Editing a nanobody against an Actinomadura UTRA domain-containing protein

Target, a UTRA domain-containing protein from Actinomadura, possibly a single domain of it: MTPKTELKQVEEIDPPDEVATRLDLPEGEKTLIRKRHMFADERPVQLAASYISMSIAGGVDIAFPDTGPTGLYERLAERGHRVVRFTEEIESRRPTDEEADFLRISSAQHVLEVVRLAYDRVGRPIEAVVNVFPSQLWKLTYEWAAEE

Starting nanobody, with residues numbered sequentially along the chain: QVQLQESGGGLVMTGGSLRLSCAVSGRISDLLAVAWFRQAPGKEREFVSGMLLGLSRTYSADSVKDRFTISRDKTKNTVYLQMNSLKPEDTAVYYCAARELSEDRNIYDAKDYDYWGQGTQVTVSS

All structures and binding effects here were computed, and experiments might show something different.

The first variant was p.Glu103Val, in the binder's CDR3. Glu103 had packed on target Leu7 and formed a salt bridge with target Arg36. By the model, the variant was less likely to bind than the starting design, which remained the template. No reliable pose emerged, but valine cannot pair with arginine, so the lost charge was a plausible cause.

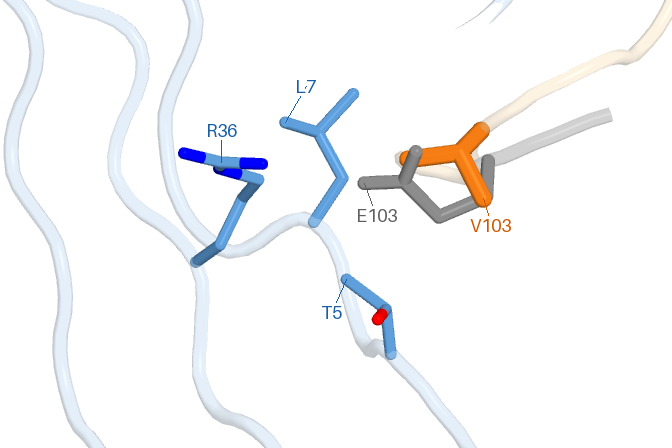
Edit p.Glu103Val near target Thr5, Leu7 and Arg36, with the old side chain gray, the new one orange and target residues blue. Throughout, dashed lines are the polar contacts of just the one model drawn; the text counts only contacts that most of the models share.

In CDR2, p.Leu55Ser replaced a leucine that lay against target Glu11, Glu12 and Leu32. This variant was far inferior by the score and was dropped. The model could not place it with confidence. Small, polar serine probably offered too little nonpolar surface to cover that patch.

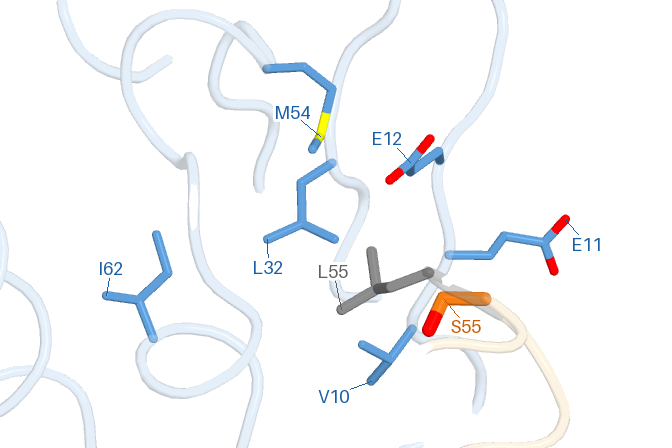
Edit p.Leu55Ser with target Glu11, Glu12 and Leu32.

The same leucine, with the same three contacts, was changed by p.Leu55Val. The model rated this variant more likely to bind, and it became the template. Valine kept target Glu11 and Glu12 but no longer reached target Leu32, while binder Arg99 gained target Phe64. Taken with serine, this suggested a site suited to a compact but hydrophobic side chain.

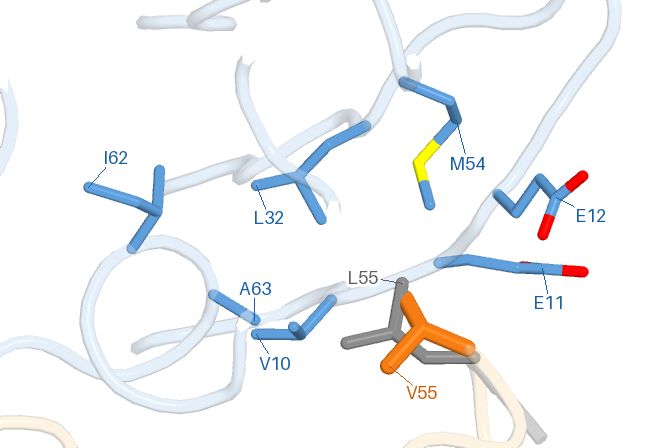
Edit p.Leu55Val with target Glu11, Glu12 and Leu32.

Next, p.Leu52Ile altered a CDR2 residue resting on Val60, in a target helix. The result was superior by the score and was carried forward. The pose shifted, and Ile52 packed on target Ile62. Binder Arg57 gained hydrogen bonds to the backbone of target Ala57 and Val60, and binder Tyr59 gained one to target Asp61, though some packing on target Phe64 was lost. Branching closer to the backbone may have seated CDR2 better.

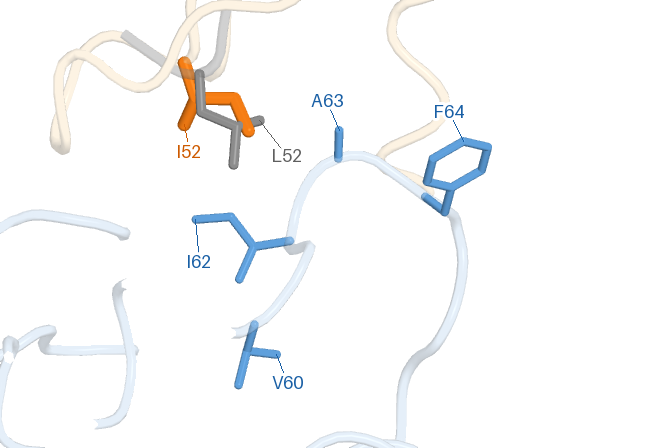
Edit p.Leu52Ile with target Val60, Ile62, Ala63 and Phe64.

The variant p.Glu103Asp + p.Ile107Leu changed CDR3 twice. In the template, Glu103 paired with target Arg34 and Arg36, and Ile107 touched target Ala63. The combination was less likely to bind, by the model, and was set aside. Asp103 kept both salt bridges and touched target Leu7, but Leu107 had no stable contact, and binder Tyr59 lost target Asp61. Keeping the charge was not enough, although neither edit could be blamed alone.

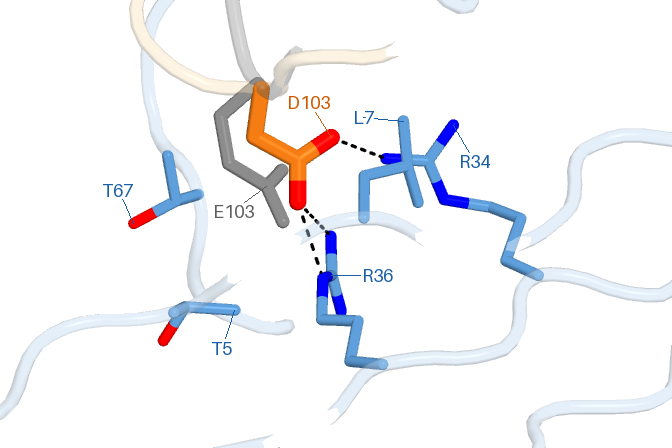
Edit p.Glu103Asp with target Leu7, Arg34 and Arg36.

In p.Tyr59Thr + p.Ser102Arg, the CDR2 tyrosine had hydrogen-bonded to target Asp61 and packed on it and Ala63, whereas the CDR3 serine only grazed target Leu7. The pair proved inferior by the score, leaving the template unchanged. Thr59 merely brushed target Phe64, and Arg102 did no more than serine had. Losing the ring's reach was a reasonable explanation, but the edits were not separated.

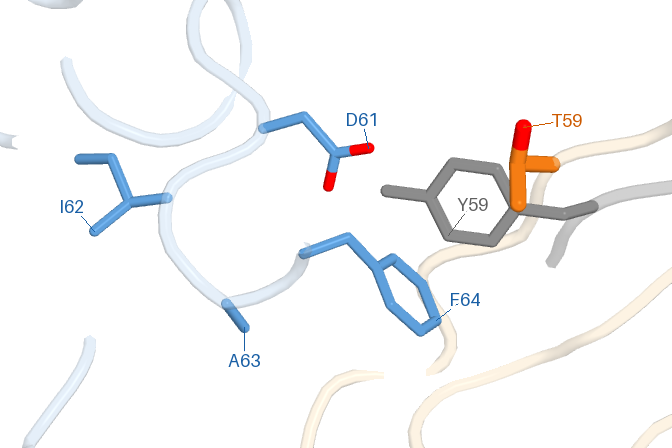
Edit p.Tyr59Thr with target Asp61, Ala63 and Phe64.

The edit p.Arg99Leu concerned a CDR3 residue that by now had no lasting target contact. This variant was more likely to bind, by the model, and became the template. Leu99 made no steady contact either, but the pose moved. Binder Leu32, in CDR1, regained target Phe64, and binder Ile52 and Tyr59 settled on target Val60, while the three hydrogen bonds gained with Ile52 disappeared. The benefit was presumably indirect, perhaps through the shape of CDR3.

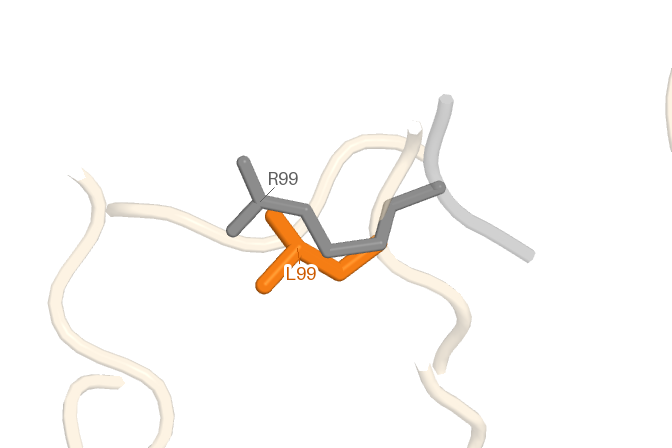
Edit p.Arg99Leu, with no target residue close enough to be drawn.

With p.Tyr108Glu, CDR3 gave up a ring that leaned on Thr67, in a target loop. The model judged the variant less likely to bind, and it was discarded. Glu108 found no stable partner, the pose shifted, and binder Asp104 lost a backbone hydrogen bond with target Asp66. Besides removing packing, another acid may have been unwelcome near this acidic loop.

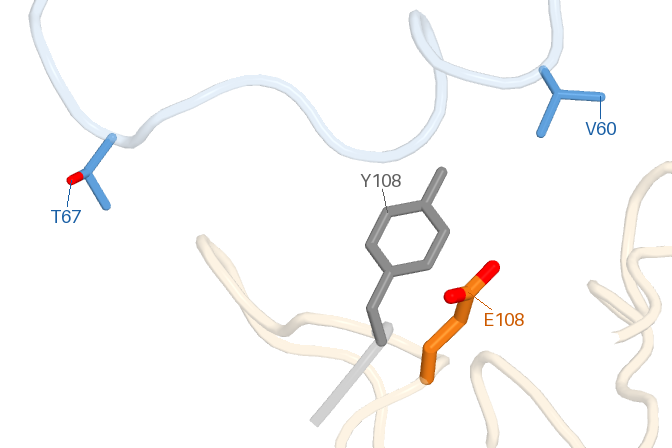
Edit p.Tyr108Glu with target Val60 and Thr67.

Back in CDR2, p.Tyr59Leu replaced the ring now lying on target Val60. By the score this was far inferior, so tyrosine stayed. Leu59 scarcely reached target Asp61, and binder Leu32 and Ile52 lost their packing on target Phe64 and Val60, respectively. Hydrophobicity alone seemed insufficient here, and the broad ring may also have supported neighboring contacts.

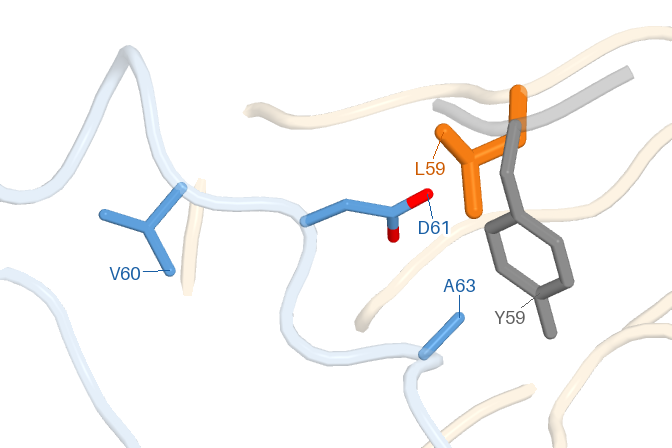
Edit p.Tyr59Leu with target Val60, Asp61 and Ala63.

The edit p.Ser102Ala removed a CDR3 hydroxyl from a residue in only glancing contact with target Leu7, Phe64 and Asp66. The variant was about as likely to bind as the template, by the model, and was not adopted. Ala102 still skimmed target Leu7 and Phe64. Binder Asp104 lost both its hydrogen bond with target Asp66 and its unfavorable closeness to that like charge. The hydroxyl appeared dispensable.

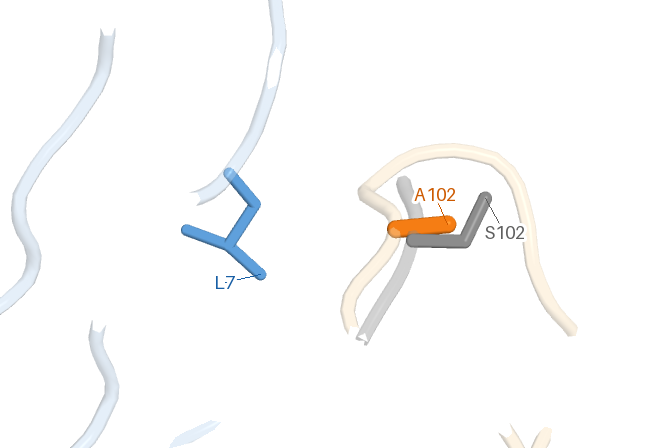
Edit p.Ser102Ala with target Leu7.

Two CDR2 residues changed in p.Gly54Lys + p.Arg57Leu. Gly54 had made a backbone-to-backbone hydrogen bond with Glu12, on a target strand, and Arg57 had packed on target Gly58 and bonded to its backbone. The variant came out inferior by the score and was not kept. Lys54 retained the backbone bond and touched target Glu11, while Leu57 spread over target Gly58, Gly59 and Val60 without a hydrogen bond. Losing glycine's flexibility may have outweighed the added packing, though either edit could have been responsible.

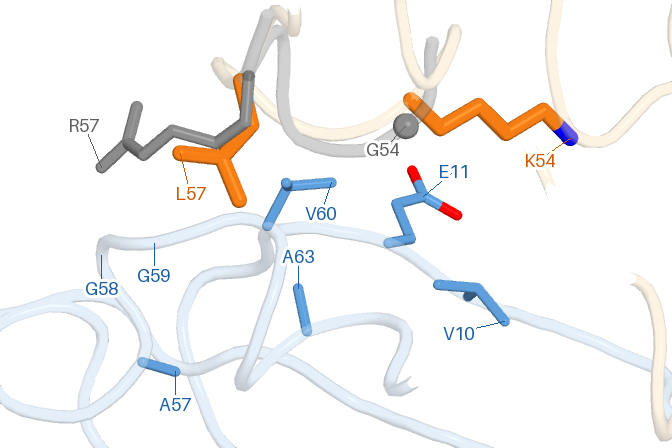
Edits p.Gly54Lys + p.Arg57Leu with target Val10, Glu11, Gly58, Gly59 and Val60.

In CDR3, p.Ser102Ala + p.Arg105Val combined the earlier alanine edit with a change to an arginine that packed on target Phe64 and made a backbone hydrogen bond with target Thr67. By the model it was less likely to bind, and the template stood. Ala102 grazed target Leu7, and Val105 only brushed target Phe64 and Pro65. Since alanine alone had been neutral, valine was the likelier cause, perhaps because it held the backbone less well against the target loop.

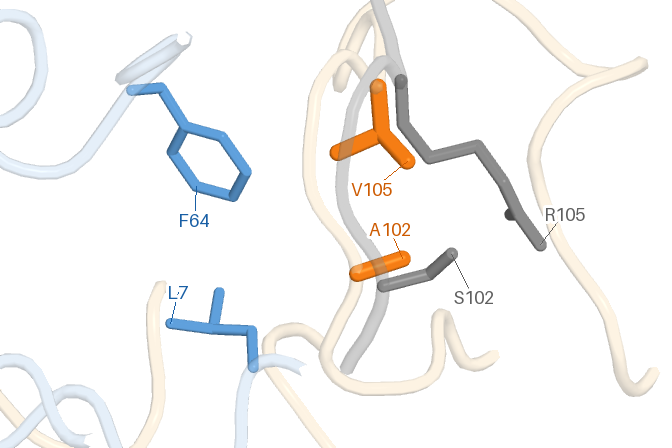
Edits p.Ser102Ala + p.Arg105Val with target Leu7 and Phe64.

The edit p.Ile107Arg replaced a CDR3 residue that packed on target Phe64 and Thr67 and shared a backbone hydrogen bond with the latter. The score was essentially unchanged, and isoleucine was retained. Arg107 packed on target Val60 and Phe64 and formed salt bridges with target Asp61 and Asp66, but the Thr67 contacts vanished. Exposed salt bridges compete with water, so they may only have repaid what was lost.

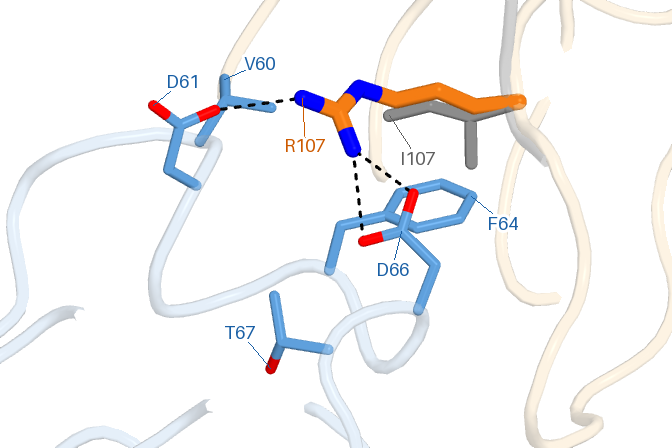
Edit p.Ile107Arg with target Val60, Asp61, Phe64, Asp66 and Thr67.

The variant p.Arg57Gly + p.Tyr59Trp altered the CDR2 residues that held target Gly58 and Val60, respectively. It was superior by the score and became the template. In a shifted pose, Gly57 hardly touched target Val60, while Trp59 covered both Val60 and Phe64. Binder Ile52 gained target Ala63 and Phe64, and binder Leu32 moved from target Phe64 to Pro65. The larger ring plausibly filled out a hydrophobic cluster, with glycine making room, but credit belonged to the pair.

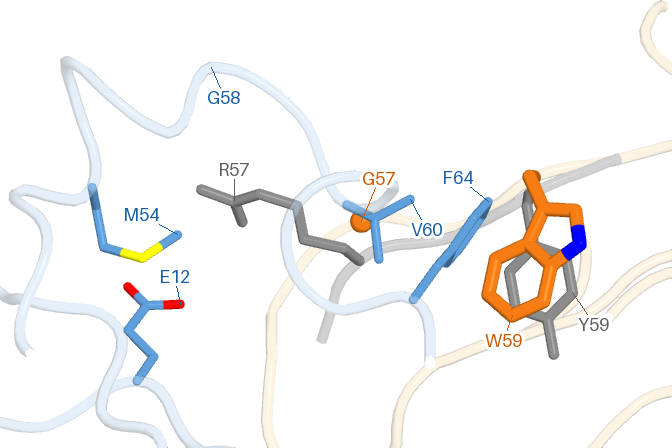
Edits p.Arg57Gly + p.Tyr59Trp with target Gly58, Val60 and Phe64.

Then p.Trp59Ile exchanged that ring on target Val60 and Phe64 for a branched chain. The model found the variant much less likely to bind, so tryptophan remained. Ile59 still touched both residues, plus target Asp61, but binder Asp104 and Arg105 lost their backbone hydrogen bonds with target Pro65, and binder Leu101 lost target Val10. As with leucine earlier, an aliphatic chain seemed unable to support the interface as a ring did.

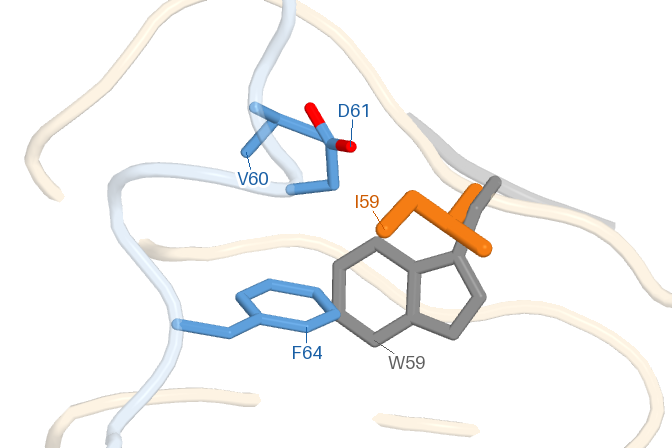
Edit p.Trp59Ile with target Val60, Asp61 and Phe64.

The edit p.Gly54Tyr put a ring on the CDR2 residue whose backbone bonded to target Glu12. It was far inferior by the score and was dropped. Tyr54 kept that bond and packed on target Glu11, yet binder Glu103 lost its salt bridge to target Arg36, and CDR3 lost its backbone bonds to target Pro65. Consistent with the lysine variant, bulk here may have disturbed how the whole binder sat.

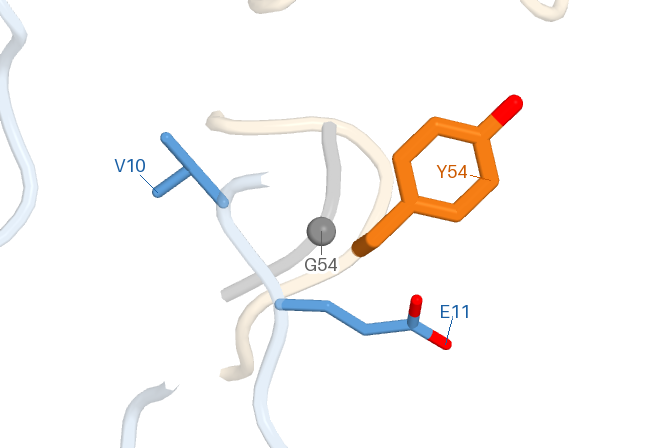
Edit p.Gly54Tyr with target Val10 and Glu11.

In p.Ser56Thr + p.Glu103Met, the CDR2 serine had held target Glu12 through backbone and side-chain hydrogen bonds, and the CDR3 glutamate had contacted target Leu7 and Arg36. This variant was far less likely to bind, by the model, and was not carried forward. Thr56 preserved both bonds. Met103 packed on target Thr5 and Leu7 without a salt bridge, and CDR3's backbone bonds to target Pro65 disappeared. The missing charge fitted the earlier valine result, though threonine could have contributed.

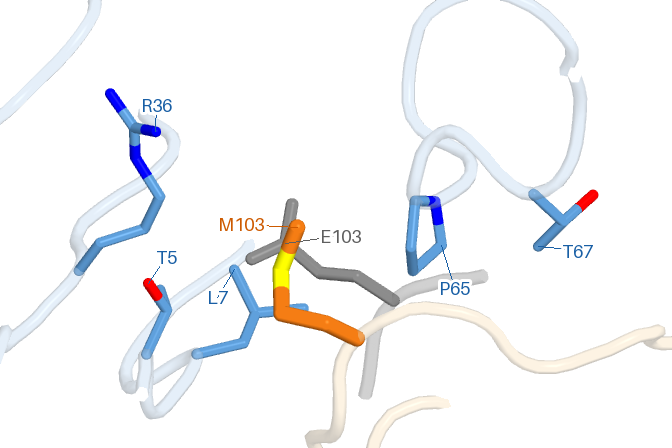
Edit p.Glu103Met with target Thr5, Leu7 and Arg36.

With p.Arg105Leu, CDR3 lost an arginine that packed on target Pro65 and bonded to it backbone to backbone. The score marked the variant as far inferior, and the template was kept. The pose shifted, leaving Leu105 on target Phe64 without that bond, and binder Ser56 lost its backbone bond to target Glu12. Like the valine result, this suggested that arginine helped position the loop, since side chains can influence even backbone contacts.

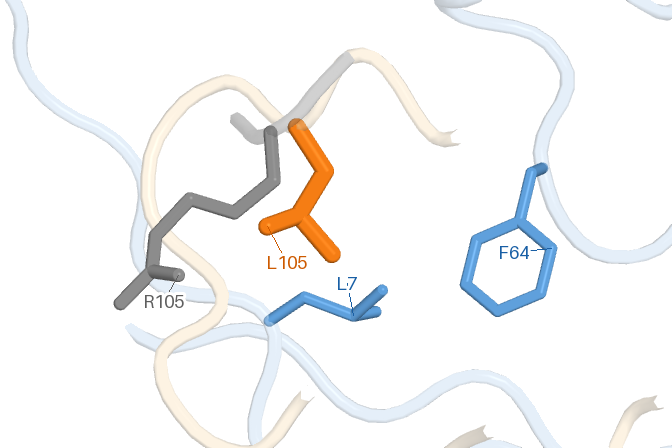
Edit p.Arg105Leu with target Leu7 and Phe64, the old binder laid onto the new pose.

The best design overall carried p.Leu52Ile + p.Leu55Val + p.Arg57Gly + p.Tyr59Trp + p.Arg99Leu. It was far more likely to bind than the starting nanobody, by the model, and its interface was predicted with confidence.

Final sequence: QVQLQESGGGLVMTGGSLRLSCAVSGRISDLLAVAWFRQAPGKEREFVSGMILGVSGTWSADSVKDRFTISRDKTKNTVYLQMNSLKPEDTAVYYCAALELSEDRNIYDAKDYDYWGQGTQVTVSS

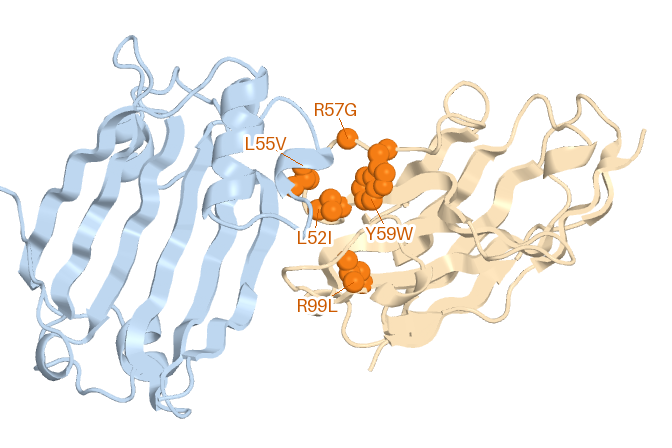
The whole final complex, with the target pale blue, the binder pale orange and side chains that differ from the start as orange spheres.

For this target, the predictions favored a binder that gripped two regions. On the strand running from target Leu7 to Glu12, they favored glycine at binder position 54 and serine at 56 for hydrogen bonds to Glu12, and compact, hydrophobic valine at 55. Binder Leu32 and Leu101, both left unedited, packed on target Val10, and glutamate at binder 103 paired with nearby target Arg36.

On the helix and loop from target Val60 to Pro65, they favored isoleucine at binder 52 and a large aromatic at 59, best as tryptophan together with glycine at 57. Binder Asp104 and Arg105 supplied backbone bonds to target Pro65. Leucine at binder 99 seemed to help indirectly, while 102 tolerated alanine and 107 tolerated arginine.

The predictions argued against bulk at binder 54, serine at 55, nonaromatic residues at 59, uncharged residues at 103, aliphatic replacements at 105 and glutamate at 108. Added contacts at one position were no sure gain, especially when the binder's hold elsewhere loosened.